# A nanobody interface with an archaeal nucleotide pyrophosphohydrolase

The starting design was a 122-residue nanobody, modelled with all three complementarity-determining regions (CDRs) against a largely helical, acidic surface of a nucleotide pyrophosphohydrolase from a Candidatus Pacearchaeota archaeon.

Target sequence: MDEMKIEEAQDKVDDLINHYGGYWEPLSMLARLVEEVGELSRAMNIKHGGKKAKFEGDGRDVEKELSDIIFTILAIANKEGIDLGKEFEEKILLDYEKCKGVYDNDEKKIKCTNEEF

Starting nanobody: QVQLVESGGGLVQAGGSLRLSCAASGLKFRANALGWFRQAPGKEREFVAAISRSGTTKYADSVKGRFTISRDNSKNTQYLQMNSLKPEDTAVYYCAAQSGSGSLLPENFAYWGQGTQVTVSS

Numbering is sequential along each chain and follows no antibody scheme. All structures and effects were computed rather than measured, each effect reflecting how a predictive model rated the interface.

In CDR1, R30 formed salt bridges with target E7 and D11, A31 rested against target G81, and K28 lay near the like charge of target K86. In CDR2, S52 and S54 hydrogen-bonded to target D14, R53 paired with target D11, and T56 met target D15 and N18. From CDR3, S101 contacted target Y23 and N78. Each variant carried one substitution and was compared with the template, the best design up to that point.

## CDR1 and CDR2 along the acidic helix

The CDR2 substitution S54K was predicted to be strongly deleterious. The serine had nestled among target D11, D14 and D15, bonding to D14 through both backbone and side chain. With lysine, the nanobody could not be placed reliably. Since the charge was complementary, the likelier problem was a long side chain in a confined site.

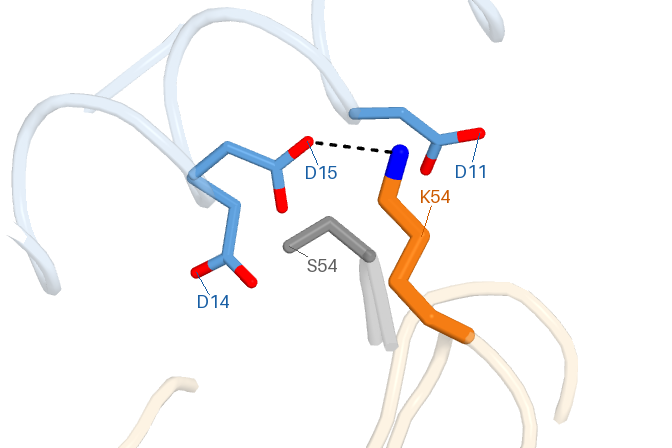
S54K beside target D11, D14 and D15, with the old side chain in gray, the new one in orange and target residues in blue. These views use one predicted model apiece and draw its polar contacts as dashes; the description keeps to bonds found in a majority of the models.

R53E ranked far lower than the template. Arginine had lain against target Q10, D14 and N78, with a salt bridge to D11 and a hydrogen bond to N78. No dependable complex emerged with glutamate, which presumably turned attraction to the aspartates into repulsion.

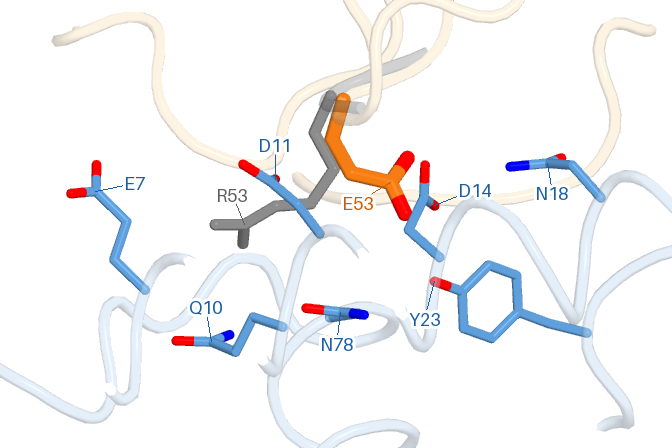
R53E overlaid on the template's pose, with target Q10, D11, D14 and N78.

With N32G in CDR1, computed binding fell sharply. The asparagine had only grazed target G81, so its contacts did not explain why the binding mode became uncertain. It may have supported the shape of the loop.

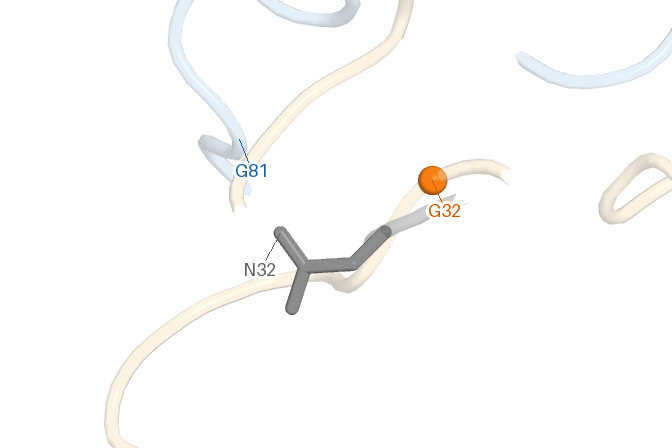
N32G next to target G81.

S54D was expected to be a much weaker binder. It exchanged the hydroxyl that bonded to target D14 for a carboxylate, and the model found no convincing arrangement. Aspartate is fairly short, but it probably could neither donate that hydrogen bond nor tolerate its acidic neighbours.

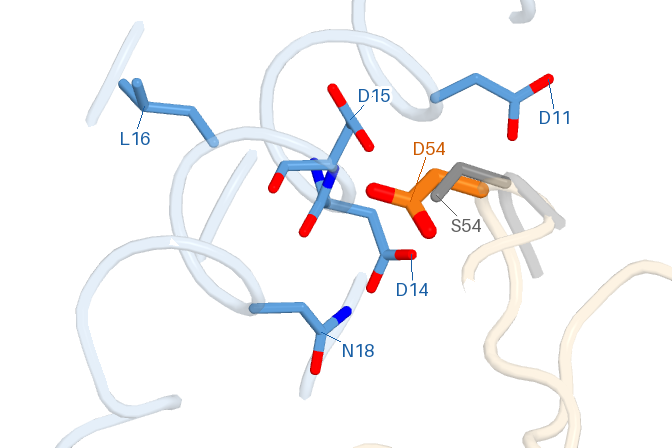
S54D overlaid on the template's pose, near target D11, D14 and D15.

R30N ranked lower. The salt bridges to target E7 and D11 disappeared, leaving asparagine in marginal contact with target D83. CDR3 also adjusted, with S101 exchanging some contacts for a hydrogen bond to target D14 and S103 bonding to the backbone of target Y23. These gains apparently did not offset the lost charge pairing.

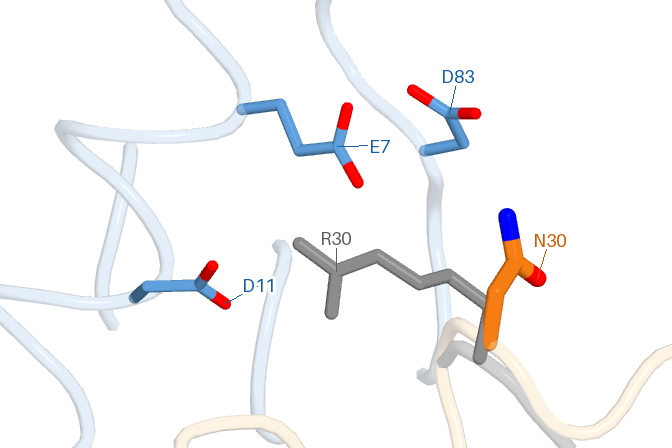
R30N with target E7, D11 and D83.

By the model, S52E was far less likely to bind. Serine had hydrogen-bonded to target D14, whereas the glutamate variant had no well-defined placement. Added length and a negative charge beside D14 could both have contributed.

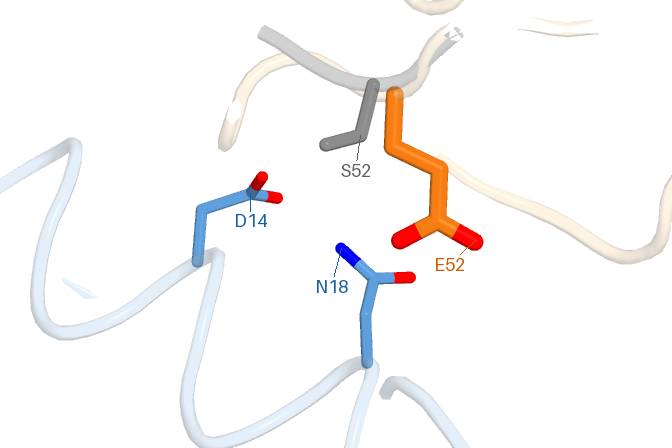
S52E superposed on the template's pose, beside target D14 and N18.

S54E lowered computed binding greatly. The serine's close fit against target D11, D14 and D15 again gave way to an uncertain complex. Because lysine, aspartate and glutamate all fared badly, this position seemed to depend on a small hydroxyl side chain that neither charge could replace.

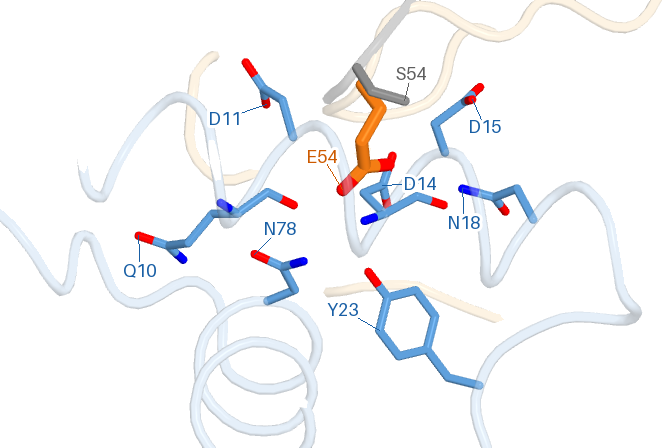
S54E superposed on the template's pose, among target D11, D14, D15 and N18.

R53Q was predicted to be highly deleterious. Glutamine can form hydrogen bonds but cannot reproduce the salt bridge to target D11, and the variant lacked a reliable binding mode. Repulsion alone was therefore unlikely to explain R53E, and arginine's charge and reach appeared to matter in themselves.

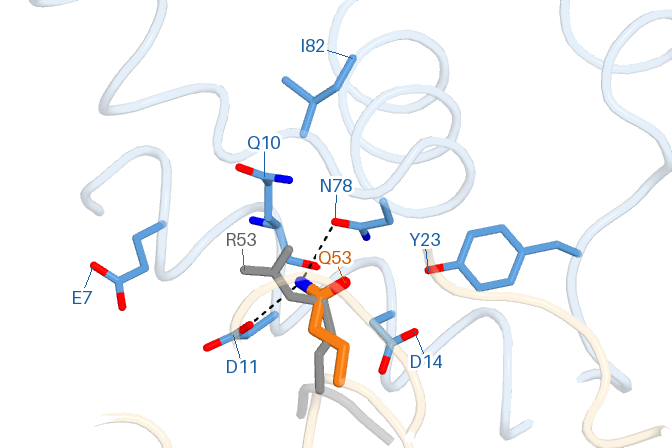
R53Q with target Q10, D11, D14 and N78.

## Contacts near target E80 and E7

The CDR3 substitution S99D was predicted to be neutral, and the template was retained. Serine had skimmed target K79, and aspartate touched K79 and E80 just as lightly, while binder S101 lost a hydrogen bond to the backbone of target N78. Position 99 seemed too peripheral for the charge to count.

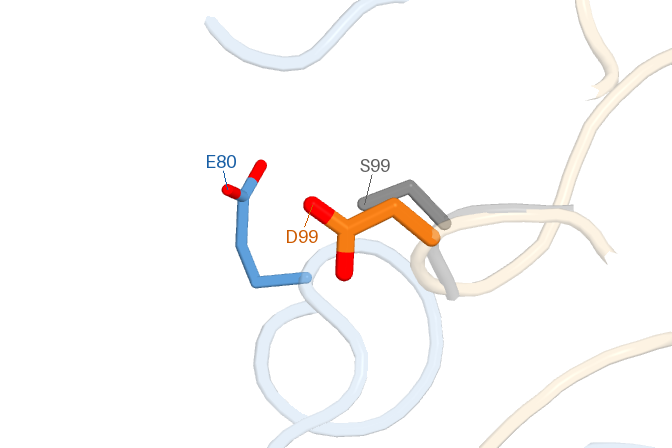
S99D near target E80.

In CDR1, R30Y ranked far lower. Tyrosine removed the charge that had paired with target E7 and D11, and the model could no longer settle on a complex. Together with R30N, this suggested that neither a polar amide nor an aromatic ring could stand in for the salt bridges.

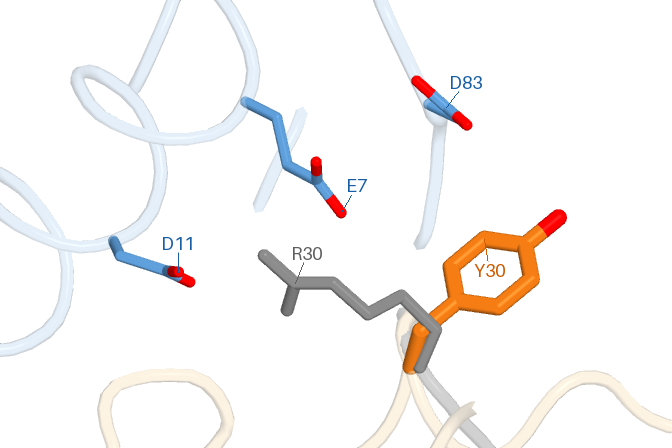
R30Y overlaid on the template's pose, with target E7, D11 and D83.

## CDR3 between target Y23 and K79

G102N was predicted to be beneficial and became the template. Glycine had scarcely reached target K79, whereas asparagine packed against it. Binder S103 also gained a hydrogen bond to the backbone of target Y23, although S101 gave up its packing on Y23 and a bond to the backbone of target N78. The new side chain plausibly filled unused space beside the lysine.

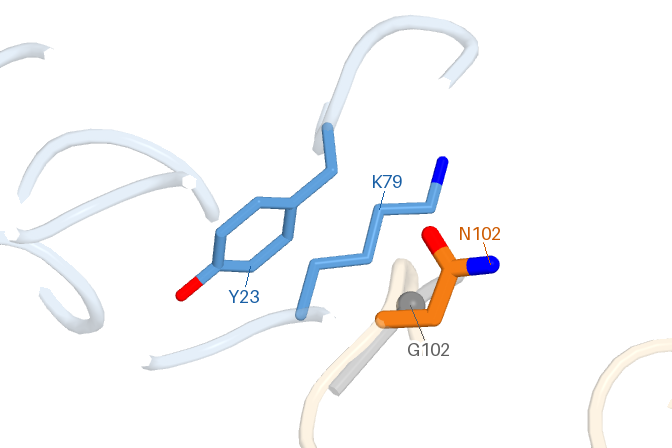
G102N with target Y23 and K79.

On this template, G100T sent computed binding steeply down. Glycine had lightly touched the target stretch from N78 to G81, and no trustworthy placement was found with threonine. A branched side chain may have crowded this close approach or restricted a backbone shape that glycine allowed.

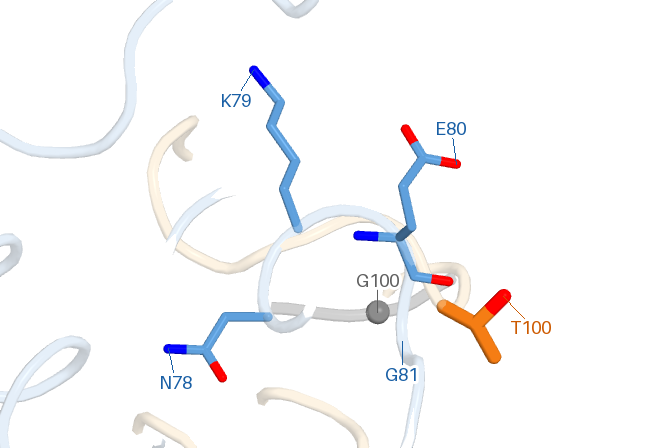
G100T superposed on the template's pose, alongside target N78, K79, E80 and G81.

S103T ranked higher and was carried forward with G102N. Threonine kept the hydrogen bond to the backbone of target Y23 and added packing against target G22, probably through its extra methyl group. Elsewhere, binder R53 took over from S101 in packing against target N78, and S101 bonded to target D14.

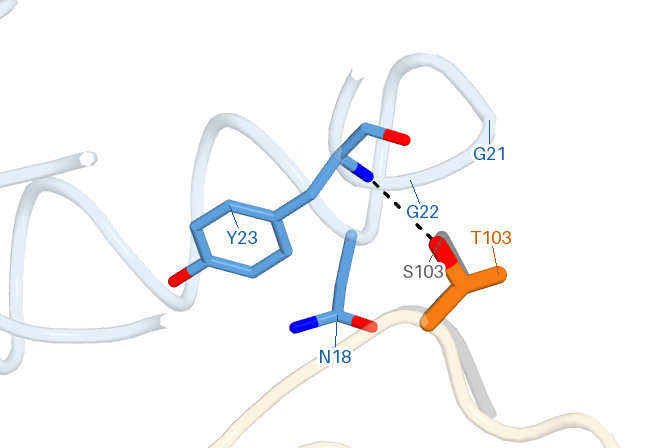
S103T beside target G21, G22 and Y23.

T103G was expected to be a weaker binder than this new template. Glycine lost both the packing on target G22 and the bond to Y23, and only brushed N18 and Y23. New hydrogen bonds from binder S52 to target N18 and from binder N102 to target K79 evidently did not compensate.

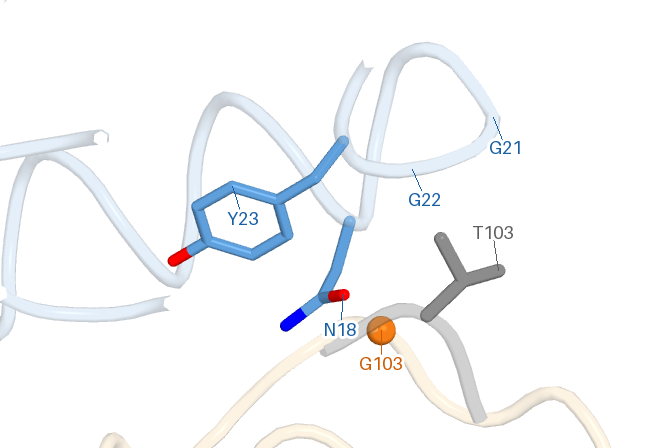
T103G with target N18, G22 and Y23.

T103Y was much less likely to bind, according to the model. Threonine had fitted against target G22 and Y23, but the tyrosine variant could not be positioned with confidence. Its hydroxyl sits at the far end of a bulky ring, probably too far out for a site so near the target backbone.

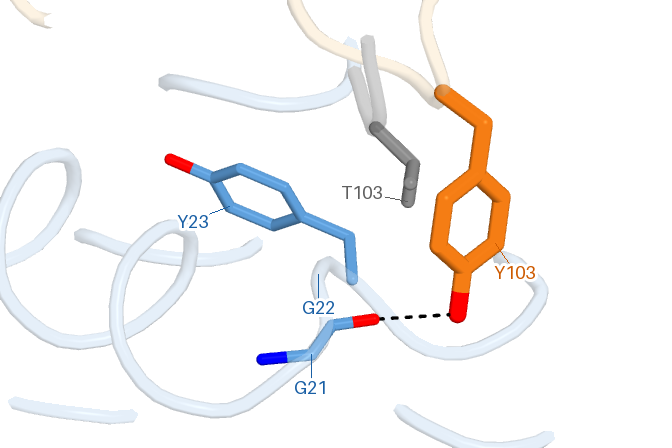
T103Y near target G21, G22 and Y23.

G100S ranked lower. Serine gained a hydrogen bond to the backbone of target K79, where glycine had made only glancing contact, and packing against target N78 passed from binder R53 to S101. As with G100T, a side chain here seemed to disturb the loop's fit, at a cost that the added bond did not repay.

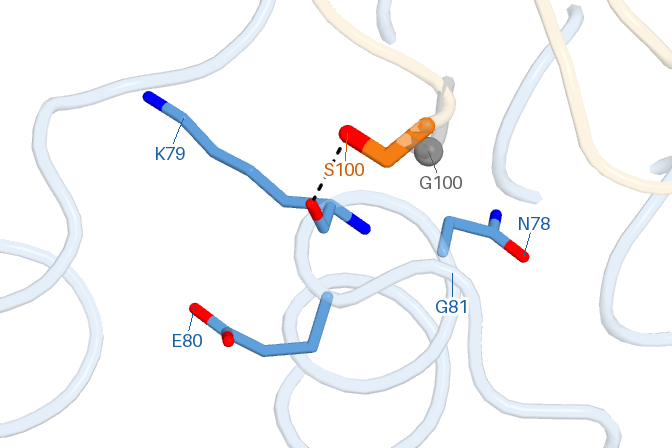
G100S alongside target N78, K79, E80 and G81.

## The margins near target H19 and G81

With T56Y in CDR2, computed binding went up, and the substitution joined the template. Threonine had hydrogen-bonded to target D15 and leaned on N18, whereas tyrosine gave up that bond and lay against both N18 and H19. The ring's broader surface probably outweighed the lost polar contact. Binder S101 meanwhile traded its bond to target D14 for packing on N78.

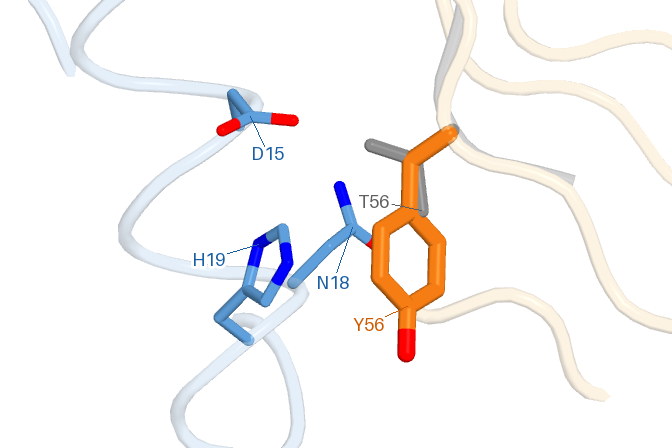
T56Y with target D15, N18 and H19.

S99G left the ranking essentially unchanged and was not adopted. Faint contacts with target K79 and E80 became equally faint ones with E80 and G81, and binder S101 switched back from packing on target N78 to bonding with D14. Like S99D, this implied that the side chain at position 99 contributed little.

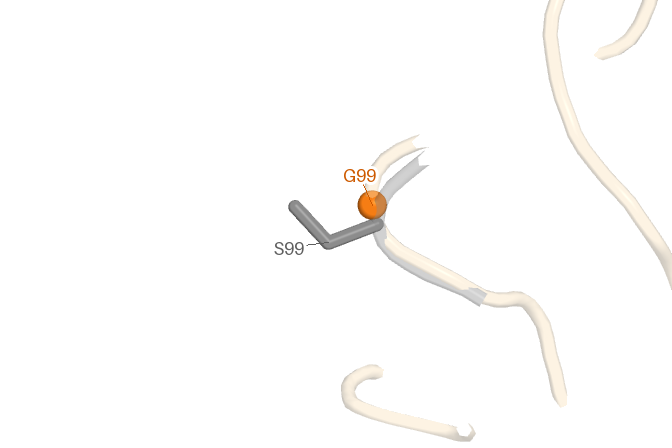
S99G in close-up, with no target residue near enough to be drawn.

## The interface as a whole

The best design combined T56Y, G102N and S103T. It ranked far higher than the starting nanobody, and its interface was predicted with moderate confidence.

Final nanobody: QVQLVESGGGLVQAGGSLRLSCAASGLKFRANALGWFRQAPGKEREFVAAISRSGYTKYADSVKGRFTISRDNSKNTQYLQMNSLKPEDTAVYYCAAQSGSNTLLPENFAYWGQGTQVTVSS

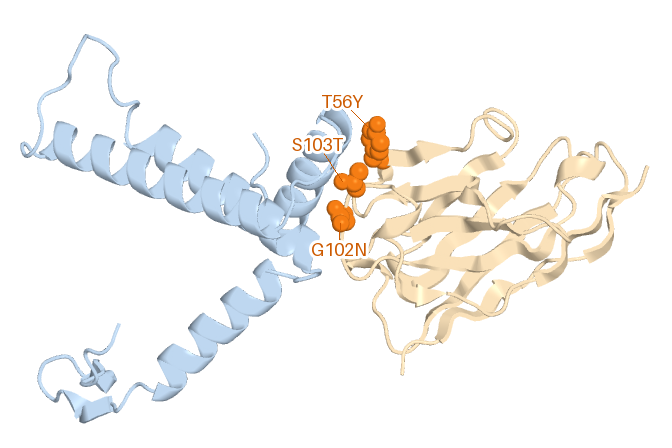
The final complex, with the target in pale blue, the binder in pale orange and the side chains from T56Y, G102N and S103T as orange spheres.

The predictions favored a binder that met the acidic helix with arginines and small hydroxyl groups. Binder R30 and R53 supplied the salt bridges to the target's E7 and D11 patch, while S52 and S54 hydrogen-bonded to target D14. Around this core, the model rewarded added packing: tyrosine at 56 against target N18 and H19, and threonine at 103 against target G22 with its bond to the Y23 backbone intact. Asparagine was preferred to glycine at 102, although its packing on target K79 was not prominent in the final complex. Binder S101, never substituted, held target N78 backbone to backbone, and position 99 tolerated both replacements tried.

The predictions argued against replacing either arginine, putting larger charged residues at 52 or 54, adding a side chain at 100, or reducing N32 to glycine. At 103 they favored a compact hydroxyl side chain over both glycine and a large aromatic ring.